# Side-chain changes in a minibinder against PhnN

The target is ribose 1,5-bisphosphate phosphokinase PhnN.

Target sequence: MARLIYLMGPSGAGKDCLLSALRNATPQNRVVAHRYITRPADAGAENHVALSKQEFIQRAEQGLFALHWQAHQHCYAIGIEINLWLQHGLDVLVNGSRAYLPEAQRRYRHQLLPLCLTVSPAILAQRLRQRGRENSEQIDARLQRAQHYQQQLPSHCLQLCNDGELQHTLNQLQQLLTLDTPLSDPVEDKPCN

Starting binder: GYEDIVKDAYSLIENAKDAQEAFAGIDKYYKDVKKLNNGKPFTQEQNLSLAGLENEAELYEHQ

This is the structural model for those sequences.
């Protein structure tokens, strides 16, 4: 059965990079959904489908979104096209909100695979220092929030550790989602915690 | 109160010029709610607001 992979993760874990890499790799039986967002197409780094608020409301009223939610001033959605892709036997990855996870689970039940991208505190701190945008106090705050994020996830959420190279994380994801290499083989990496 | 904490955090993110300023808004929320709760766990409402702030700050993820 094709699965809706609901990707979550704290800021700095690398969600956008992972999703972009998956799009570029063009995997055979998987697609990454674009989000519909009520912010300008050139705002931020995400390759999203920009909608006006009026257009968003119209599409929501016409039942054209599989999932939608609001965060302060912006609305976010995944289009109903994912249902056709799932029916075609394609796994679908979405950049998901942890706040909307309960509703997504209610709608997709057994098809939903909640997945959290994590980075160990030591690696996250190292990455933030290398960027040079945060001081030590700000880095400590980011680490505390990442730990809090992890504590709020449901226990059945699968963990995907992004401590190393992105390609290694991609390989782990593909192994997790395929029938070719079951998890009974030795696990080469632990989930980050 | 809590309502002011939420408004202040969103104002910081909305007015942020870069990722540092946007994440500072989330950090201030987290710190203020920890102080308000006197060390007790966040309520469901407080965690939902935190997730909302995280969604708004995604604009700055690569900055």
């Amino acid at each position: 059965m094709a699965r809706l992979i609901y990707l979550m993760g704290p800021s700095g874990a690398g969600k956008d990079c992972l999703l972009s890499a998956l799009r570029n790799a063009t995997p055979q039986n998987r697609v990454v959904a674009h989000r519909y967002i009520t912010r300008p197409a050139d705002a931020g780094a995400e390759n999203h489908v920009a909608l006006s608020k009026q257009e968003f409301i119209q599409r929501a009223e016409q039942g054209l979104f599989a999932l939608h939610w609001q965060a302060h001033q912006h609305c976010y959605a995944i289009g109903i096209e994912i249902n056709l892709w799932l029916q075609h036997g394609l796994d679908v990855l979405v950049n998901g909100s942890r706040a909307y996870l309960p509703e997504a689970q209610r709608r997709y039940r057994h098809q939903l695979l909640p997945l959290c991208l994590t980075v160990s505190p030591a690696i996250l701190a190292q990455r933030l220092r290398q960027r040079g945008r945060e001081n030590s106090e700000q880095i400590d705050a980011r680490l505390q929030r990442a730990q809090h994020y992890q504590q709020q996830l449901p226990s059945h959420c699968l963990q995907l550790c992004n401590d190393g190279e992105l390609q290694h994380t991609l390989n782990q994801l593909q192994q997790l989602l395929t029938l070719d290499t079951p998890l009974s083989d030795p696990v080469e990496d632990k989930p980050c915690n | 109160g809590y309502e002011d904490i939420v408004k202040d955090a969103y104002s910081l993110i909305e007015n942020a010029k870069d990722a540092q300023e946007a994440f500072a808004g989330i950090d201030k929320y987290y710190k203020d709610v920890k102080k308000l709760n006197n060390g007790k766990p966040f309520t469901q409402e407080q965690n939902l607001s935190l997730a909302g702030l995280e969604n708004e700050a995604e604009l700055y993820e690569h900055q």

Every complex here is a computed model, and every binding outcome is a prediction drawn from those models rather than a measurement.

## The binder's loop and first helix

Quick pass on F42T: it is predicted to hurt binding. Phe42, in the loop before the binder's third helix, rests against target His148. With threonine there, the model finds no reliable placement for the binder. A small polar side chain probably cannot replace the broad face of the ring. The starting sequence remains the current lead.

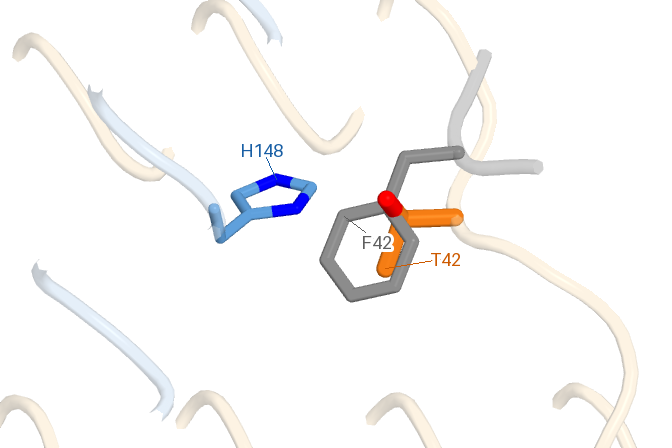
F42T beside target His148, with the old side chain gray, the new one orange and target residues blue. These views use one predicted model apiece and draw its polar contacts as dashes; the text follows the consensus of the predictions, so the two can differ.

Y10V renders the binder far stickier toward the target in the prediction. On binder helix 1, Tyr10 touches target His72, while Val10 meets both His72 and Gln73. Binder Ser49 and Lys34 gain hydrogen bonds to target His72 and Gln144, respectively, although bonds to target Gln138 and Arg133 disappear. The compact valine may let this target loop settle closer. This design becomes the current lead.

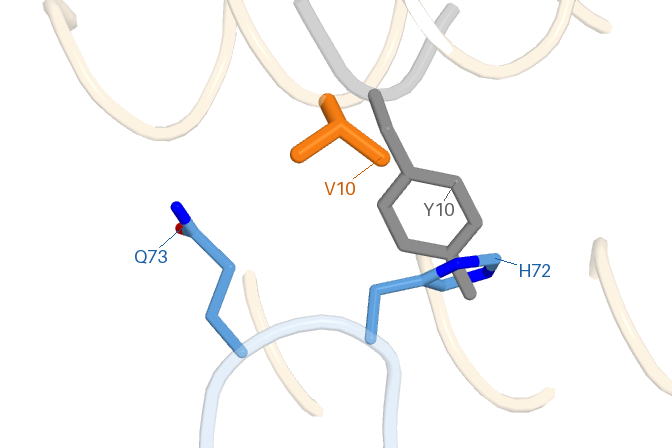
Y10V next to target His72 and Gln73.

## Along helices 2 and 3

If you make Q20D+E56Y+H62L, predicted binding drops sharply, and no dependable complex forms. In the current lead, binder Gln20 meets target Arg133 and Glu134, and binder His62 lies against target Asp16 and Ala45. Binder Glu56 hydrogen-bonds to target Gln73, His74 and Tyr76. Forcing tyrosine into that network is a plausible culprit, but the three changes cannot be separated.

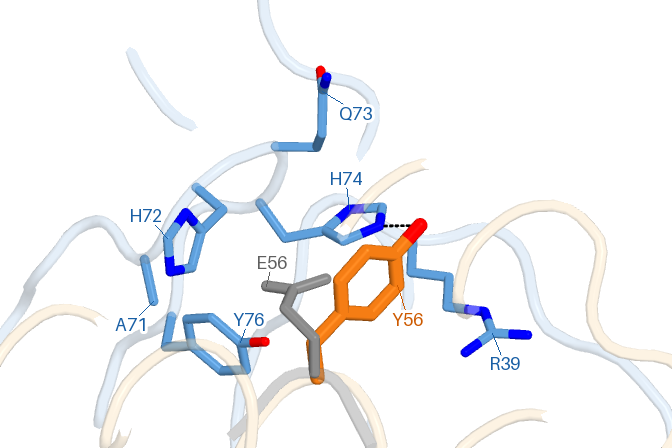
E56Y among target Ala71, His72, Gln73, His74 and Tyr76.

A quick pass on E58Y predicts badly weakened binding. Glu58, on binder helix 3, forms a salt bridge with target Lys15 and a hydrogen bond with target Asn95. Tyrosine would relieve the repulsion from nearby target Asp16, yet the binder's placement becomes uncertain. Losing the charge pair, adding bulk, or both apparently outweighs that relief.

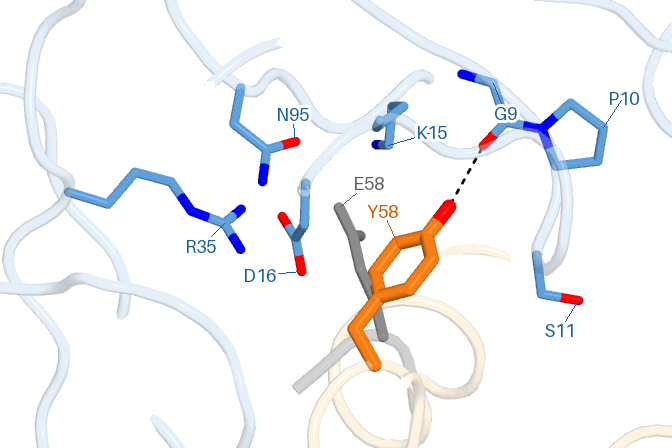
E58Y near target Lys15, Asp16, Arg35 and Asn95.

Y30E+L50W+E54W leaves the modeled binder far less sticky, without a convincing bound arrangement. Binder Tyr30 normally leans on target Arg145 and His148, binder Leu50 only grazes the surface, and binder Glu54 pairs with target Arg98. Removing one ring and a salt bridge while inserting two tryptophans could both strip contacts and crowd the site.

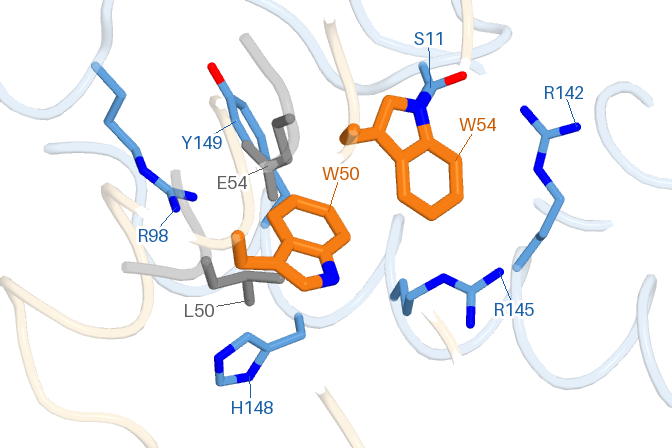
E54W and L50W near target Arg98, Arg145, His148 and Tyr149.

Make N47D, and expected binding goes down. Asn47, early in binder helix 3, hydrogen-bonds to target His148 and Gln152. Aspartate keeps the first bond and adds a salt bridge to target Arg98, but loses the second. Asparagine's amide can donate hydrogen bonds as well as accept them, which may matter more here than an extra charge pair.

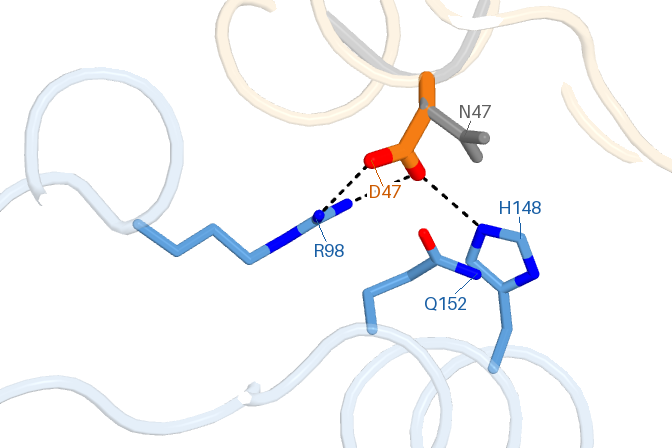
N47D with target Arg98, His148 and Gln152.

Quick pass on L53K: the prediction is a large loss of binding. Leu53 on binder helix 3 sits against target His72, and the lysine variant has no trustworthy docking position. Leucine likely gives the histidine ring a nonpolar surface, where a charged amine would be costly to shield from water.

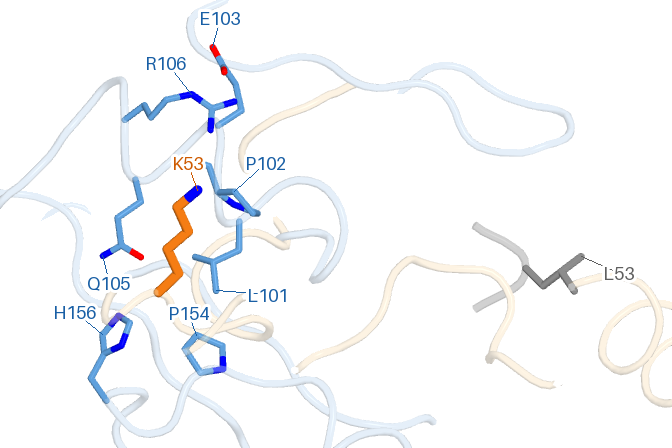
L53K, laid onto the earlier design's pose, with target residues including Leu101, Glu103 and Arg106.

N55M makes the binder about as sticky as the current lead, by prediction. Binder Asn55 hydrogen-bonds to target Trp69 and Ser97. Methionine gives up those bonds, packs against Ser97 instead and retains the backbone bond to target Tyr76. Packing seems to compensate for the lost polar contacts, and the change is not kept.

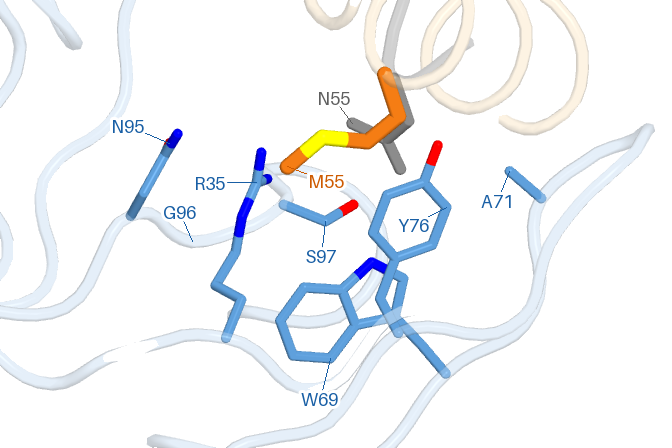
N55M among target Trp69, Tyr76 and Ser97.

## Around the target's His72 loop

If you make F42L+S49A+E56F, computed binding falls steeply, and the model cannot settle on a complex. The binder loses its Phe42 ring against target His148, its Ser49 hydroxyl bonded to target His72, and its Glu56 carboxylate bonded to target His74 and Tyr76. Both designs with an aromatic residue at binder position 56 fare very poorly, though neither tests it alone.

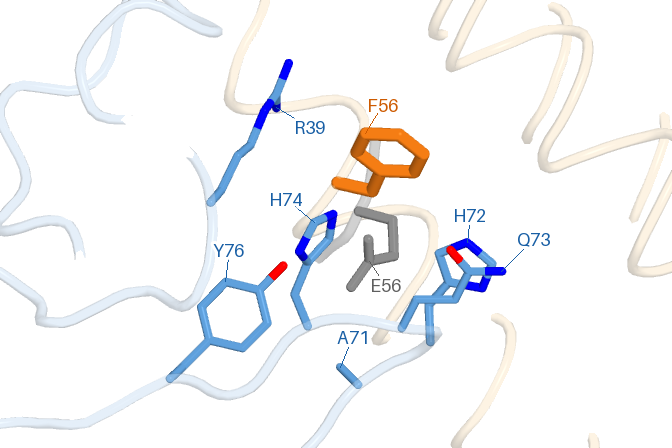
E56F facing target His72, Gln73, His74 and Tyr76.

A quick look at S49Y+L53Y+L59K gives weaker predicted binding. Both new tyrosines contact target His72, but the serine's side-chain hydrogen bond is gone. Binder Lys59 touches only target Arg39, a like charge, whereas leucine also reaches target His74 and Tyr76. Binder Val10 loses target Gln73 too, suggesting a generally poorer fit around the loop.

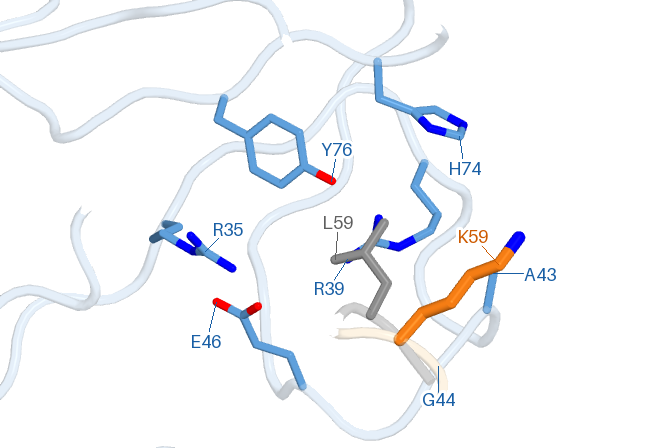
L59K near target Arg39, Glu46, His74 and Tyr76.

V10H renders the binder much less sticky in the model. Binder His10 gains a hydrogen bond to target His72 but gives up valine's contact with target Gln73. Binder Ser49 also loses its side-chain bond to target His72, and binder Glu56 its bond to target Tyr76. Since tyrosine also trails valine, a ring here probably disturbs the neighboring contacts.

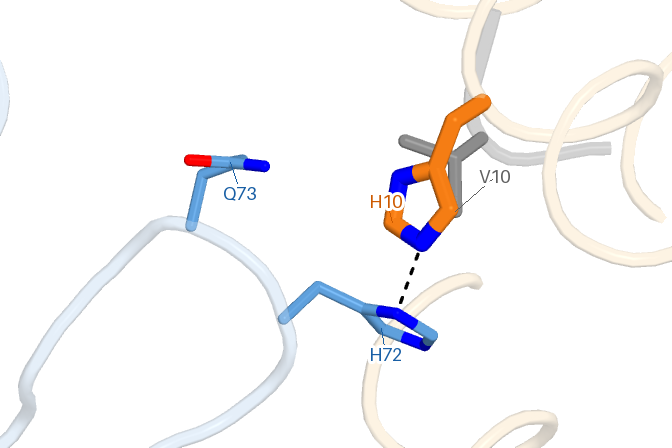
V10H beside target His72 and Gln73.

## The patch at target Arg98 and Ala99

Put L48D into the binder, and predicted binding goes up. Both side chains, on helix 3, touch target Ala99, and the only new bond runs from binder Glu56 to the backbone of target His72. The local contacts don't explain the gain, although an acid may suit the neighborhood of target Arg98. The current lead now carries Y10V+L48D.

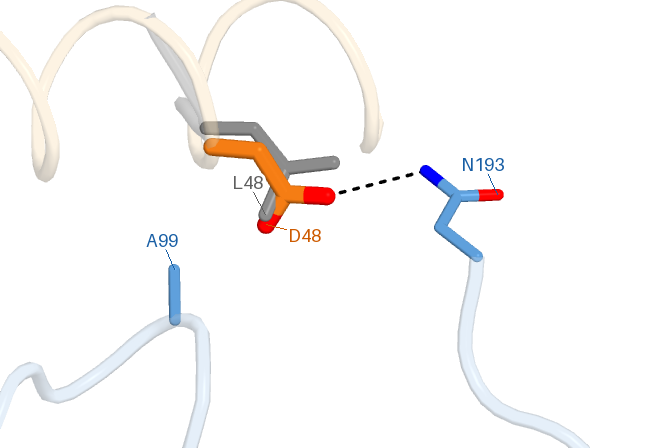
L48D with target Ala99 and Asn193.

Quick pass on A51E: it looks binding-neutral in the prediction. Binder Ala51 simply rests on target Arg98 and Ala99. Glutamate hydrogen-bonds to their backbones and to target Ser97 and Tyr149, while binder Asp48 gains a salt bridge to target Arg98. However, binder helix 2 loses contact with target Arg133 and Ser11, perhaps canceling the benefit. The current lead stays.

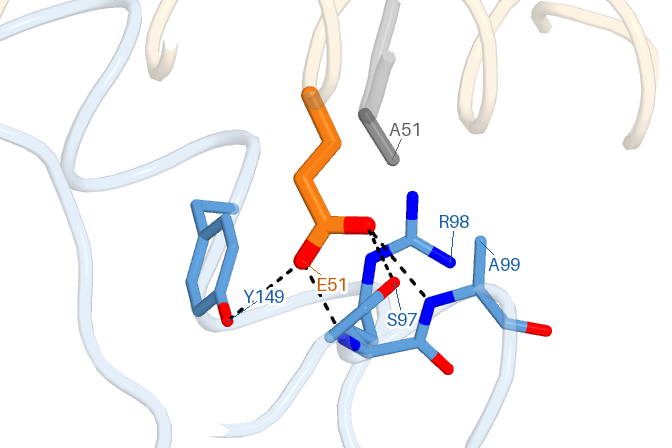
A51E among target Ser97, Arg98, Ala99 and Tyr149.

## Helix 1 opposite target Gln73

E14A leaves the modeled binder about as sticky as before. Binder Glu14 lies against target Gln73, which alanine hardly reaches, and binder Glu56 loses its bond to the target His72 backbone. Neither contact appears to contribute much. The change is not carried forward.

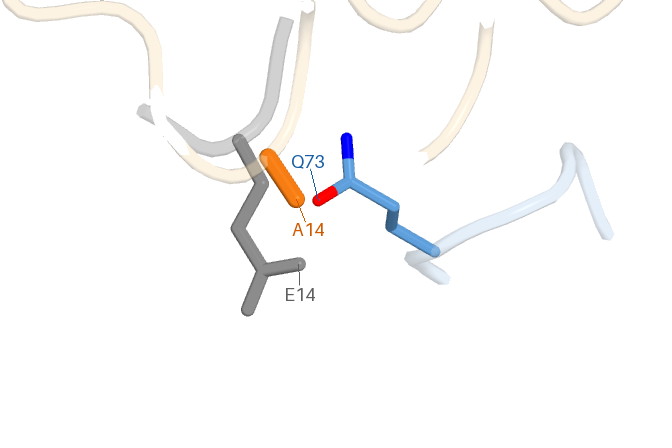
E14A opposite target Gln73.

If you make E14P instead, expected binding goes down. Proline still touches target Gln73, and binder Glu56 loses the same bond as in the alanine design, so that loss is an unlikely explanation. Proline lacks the backbone NH that a helix uses for hydrogen bonding, so it may distort the binder's first helix.

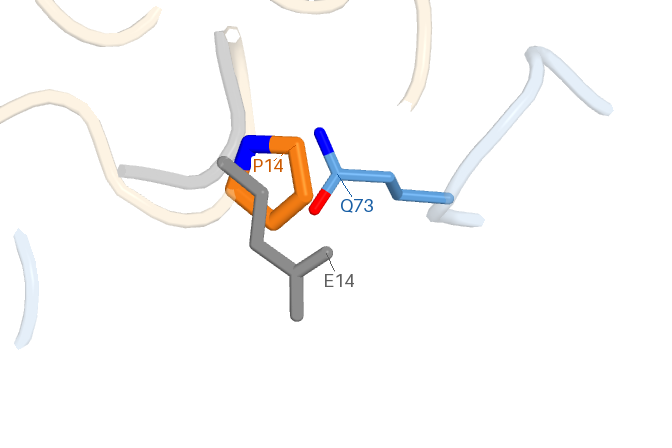
E14P opposite target Gln73.

## The surface spanning target Ser97 and Arg145

Quick pass on I26A+A51E+N55M: it is predicted to help binding. On binder helix 2, Ala26 keeps isoleucine's contact with target Arg145. Binder Glu51 hydrogen-bonds to target Ser97 and the backbone of target Arg98 and Ala99, while binder Met55 trades asparagine's hydrogen bonds for packing on target Trp69 and Ser97. Binder Asp48 now pairs with target Arg98, as binder Glu54 leaves that arginine and lies against target Arg145.

A51E and N55M are each neutral alone, and I26A is never tested alone, so the gain could come from the smaller residue at 26 or from the combination. All three join the current lead.

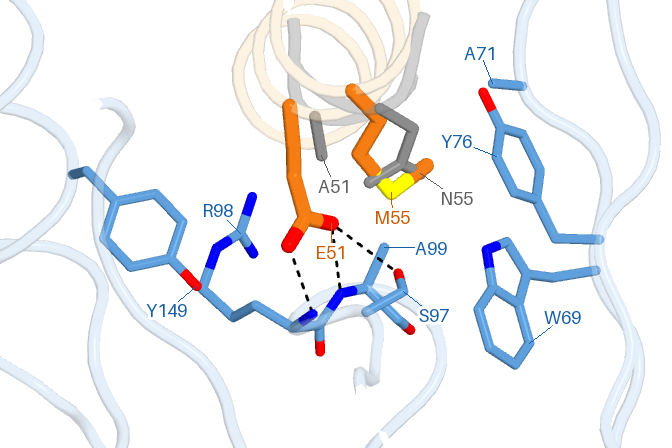
A51E and N55M near target Trp69, Ser97, Arg98 and Tyr149.

V6F+F23I+D27R renders the binder far less sticky by prediction, with no credible docked position. In the current lead, binder Val6 just brushes target His72, binder Phe23 sits on target Ser11 and Arg142, and binder Asp27 forms a salt bridge with target Arg145. Facing arginine with arginine is likely unfavorable, but either change in shape could share the blame.

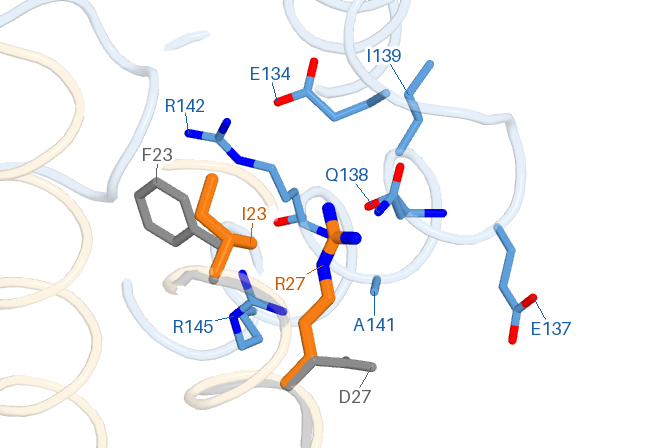
D27R and F23I, laid onto the earlier design's pose, near target Ala141, Arg142 and Arg145.

If you make D48I, computed binding goes down. Isoleucine keeps the contact with target Ala99 but cannot form aspartate's salt bridge to target Arg98, and binder Asn47 loses its backbone bond to that arginine. With leucine also trailing aspartate, this position seems to prefer an acid to a hydrophobic side chain. The binder keeps Asp48.

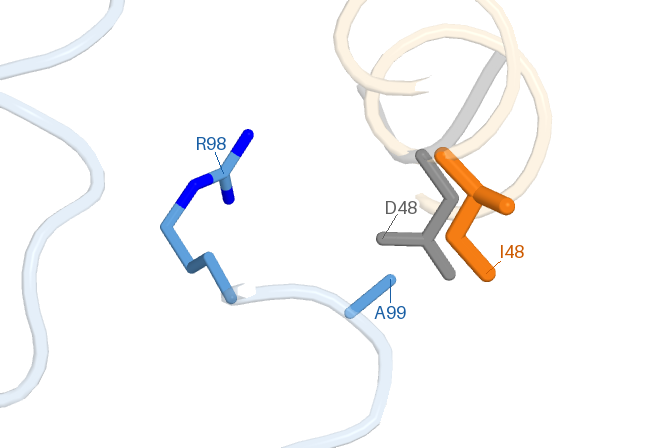
D48I beside target Arg98 and Ala99.

## The whole interface

The best design carries Y10V+I26A+L48D+A51E+N55M. It is predicted to bind far better than the start, and its interface is modeled with confidence.

Final binder: GYEDIVKDAVSLIENAKDAQEAFAGADKYYKDVKKLNNGKPFTQEQNDSLEGLEMEAELYEHQ

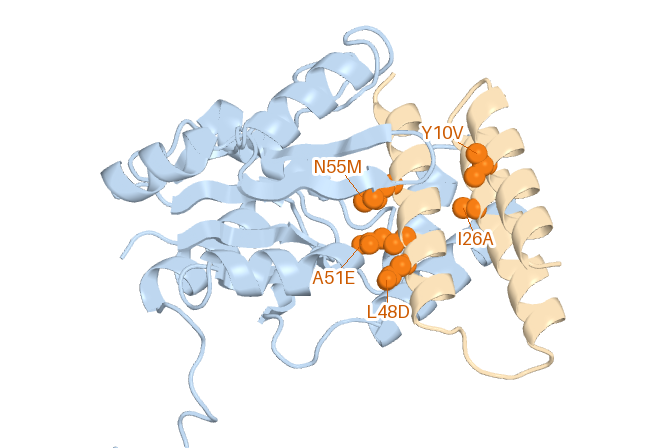
The final complex, with the target pale blue, the binder pale orange and side chains that differ from the start as orange spheres.

At the target's His72 loop, the predictions favor a binder with compact Val10 and nonpolar Leu53. The binder's Ser49 and Glu56 supply hydrogen bonds there, although they are only tested alongside other changes. Near target His148 and Gln152, the models prefer an aromatic ring at binder position 42 and a neutral amide at 47.

The target's basic residues generally favor well-placed acids: binder Glu58 for target Lys15, binder Asp48 for target Arg98 and, less certainly, binder Asp27 for target Arg145. The binder's Ala26, Glu51 and Met55 are favored as a set, while position 14 tolerates alanine.

On the binder, the predictions argue against rings at 10, proline at 14, threonine at 42, aspartate at 47, branched hydrophobic residues at 48, lysine at 53 and tyrosine at 58. They also caution against adding a hydrogen bond or salt bridge at the expense of the contacts already around it.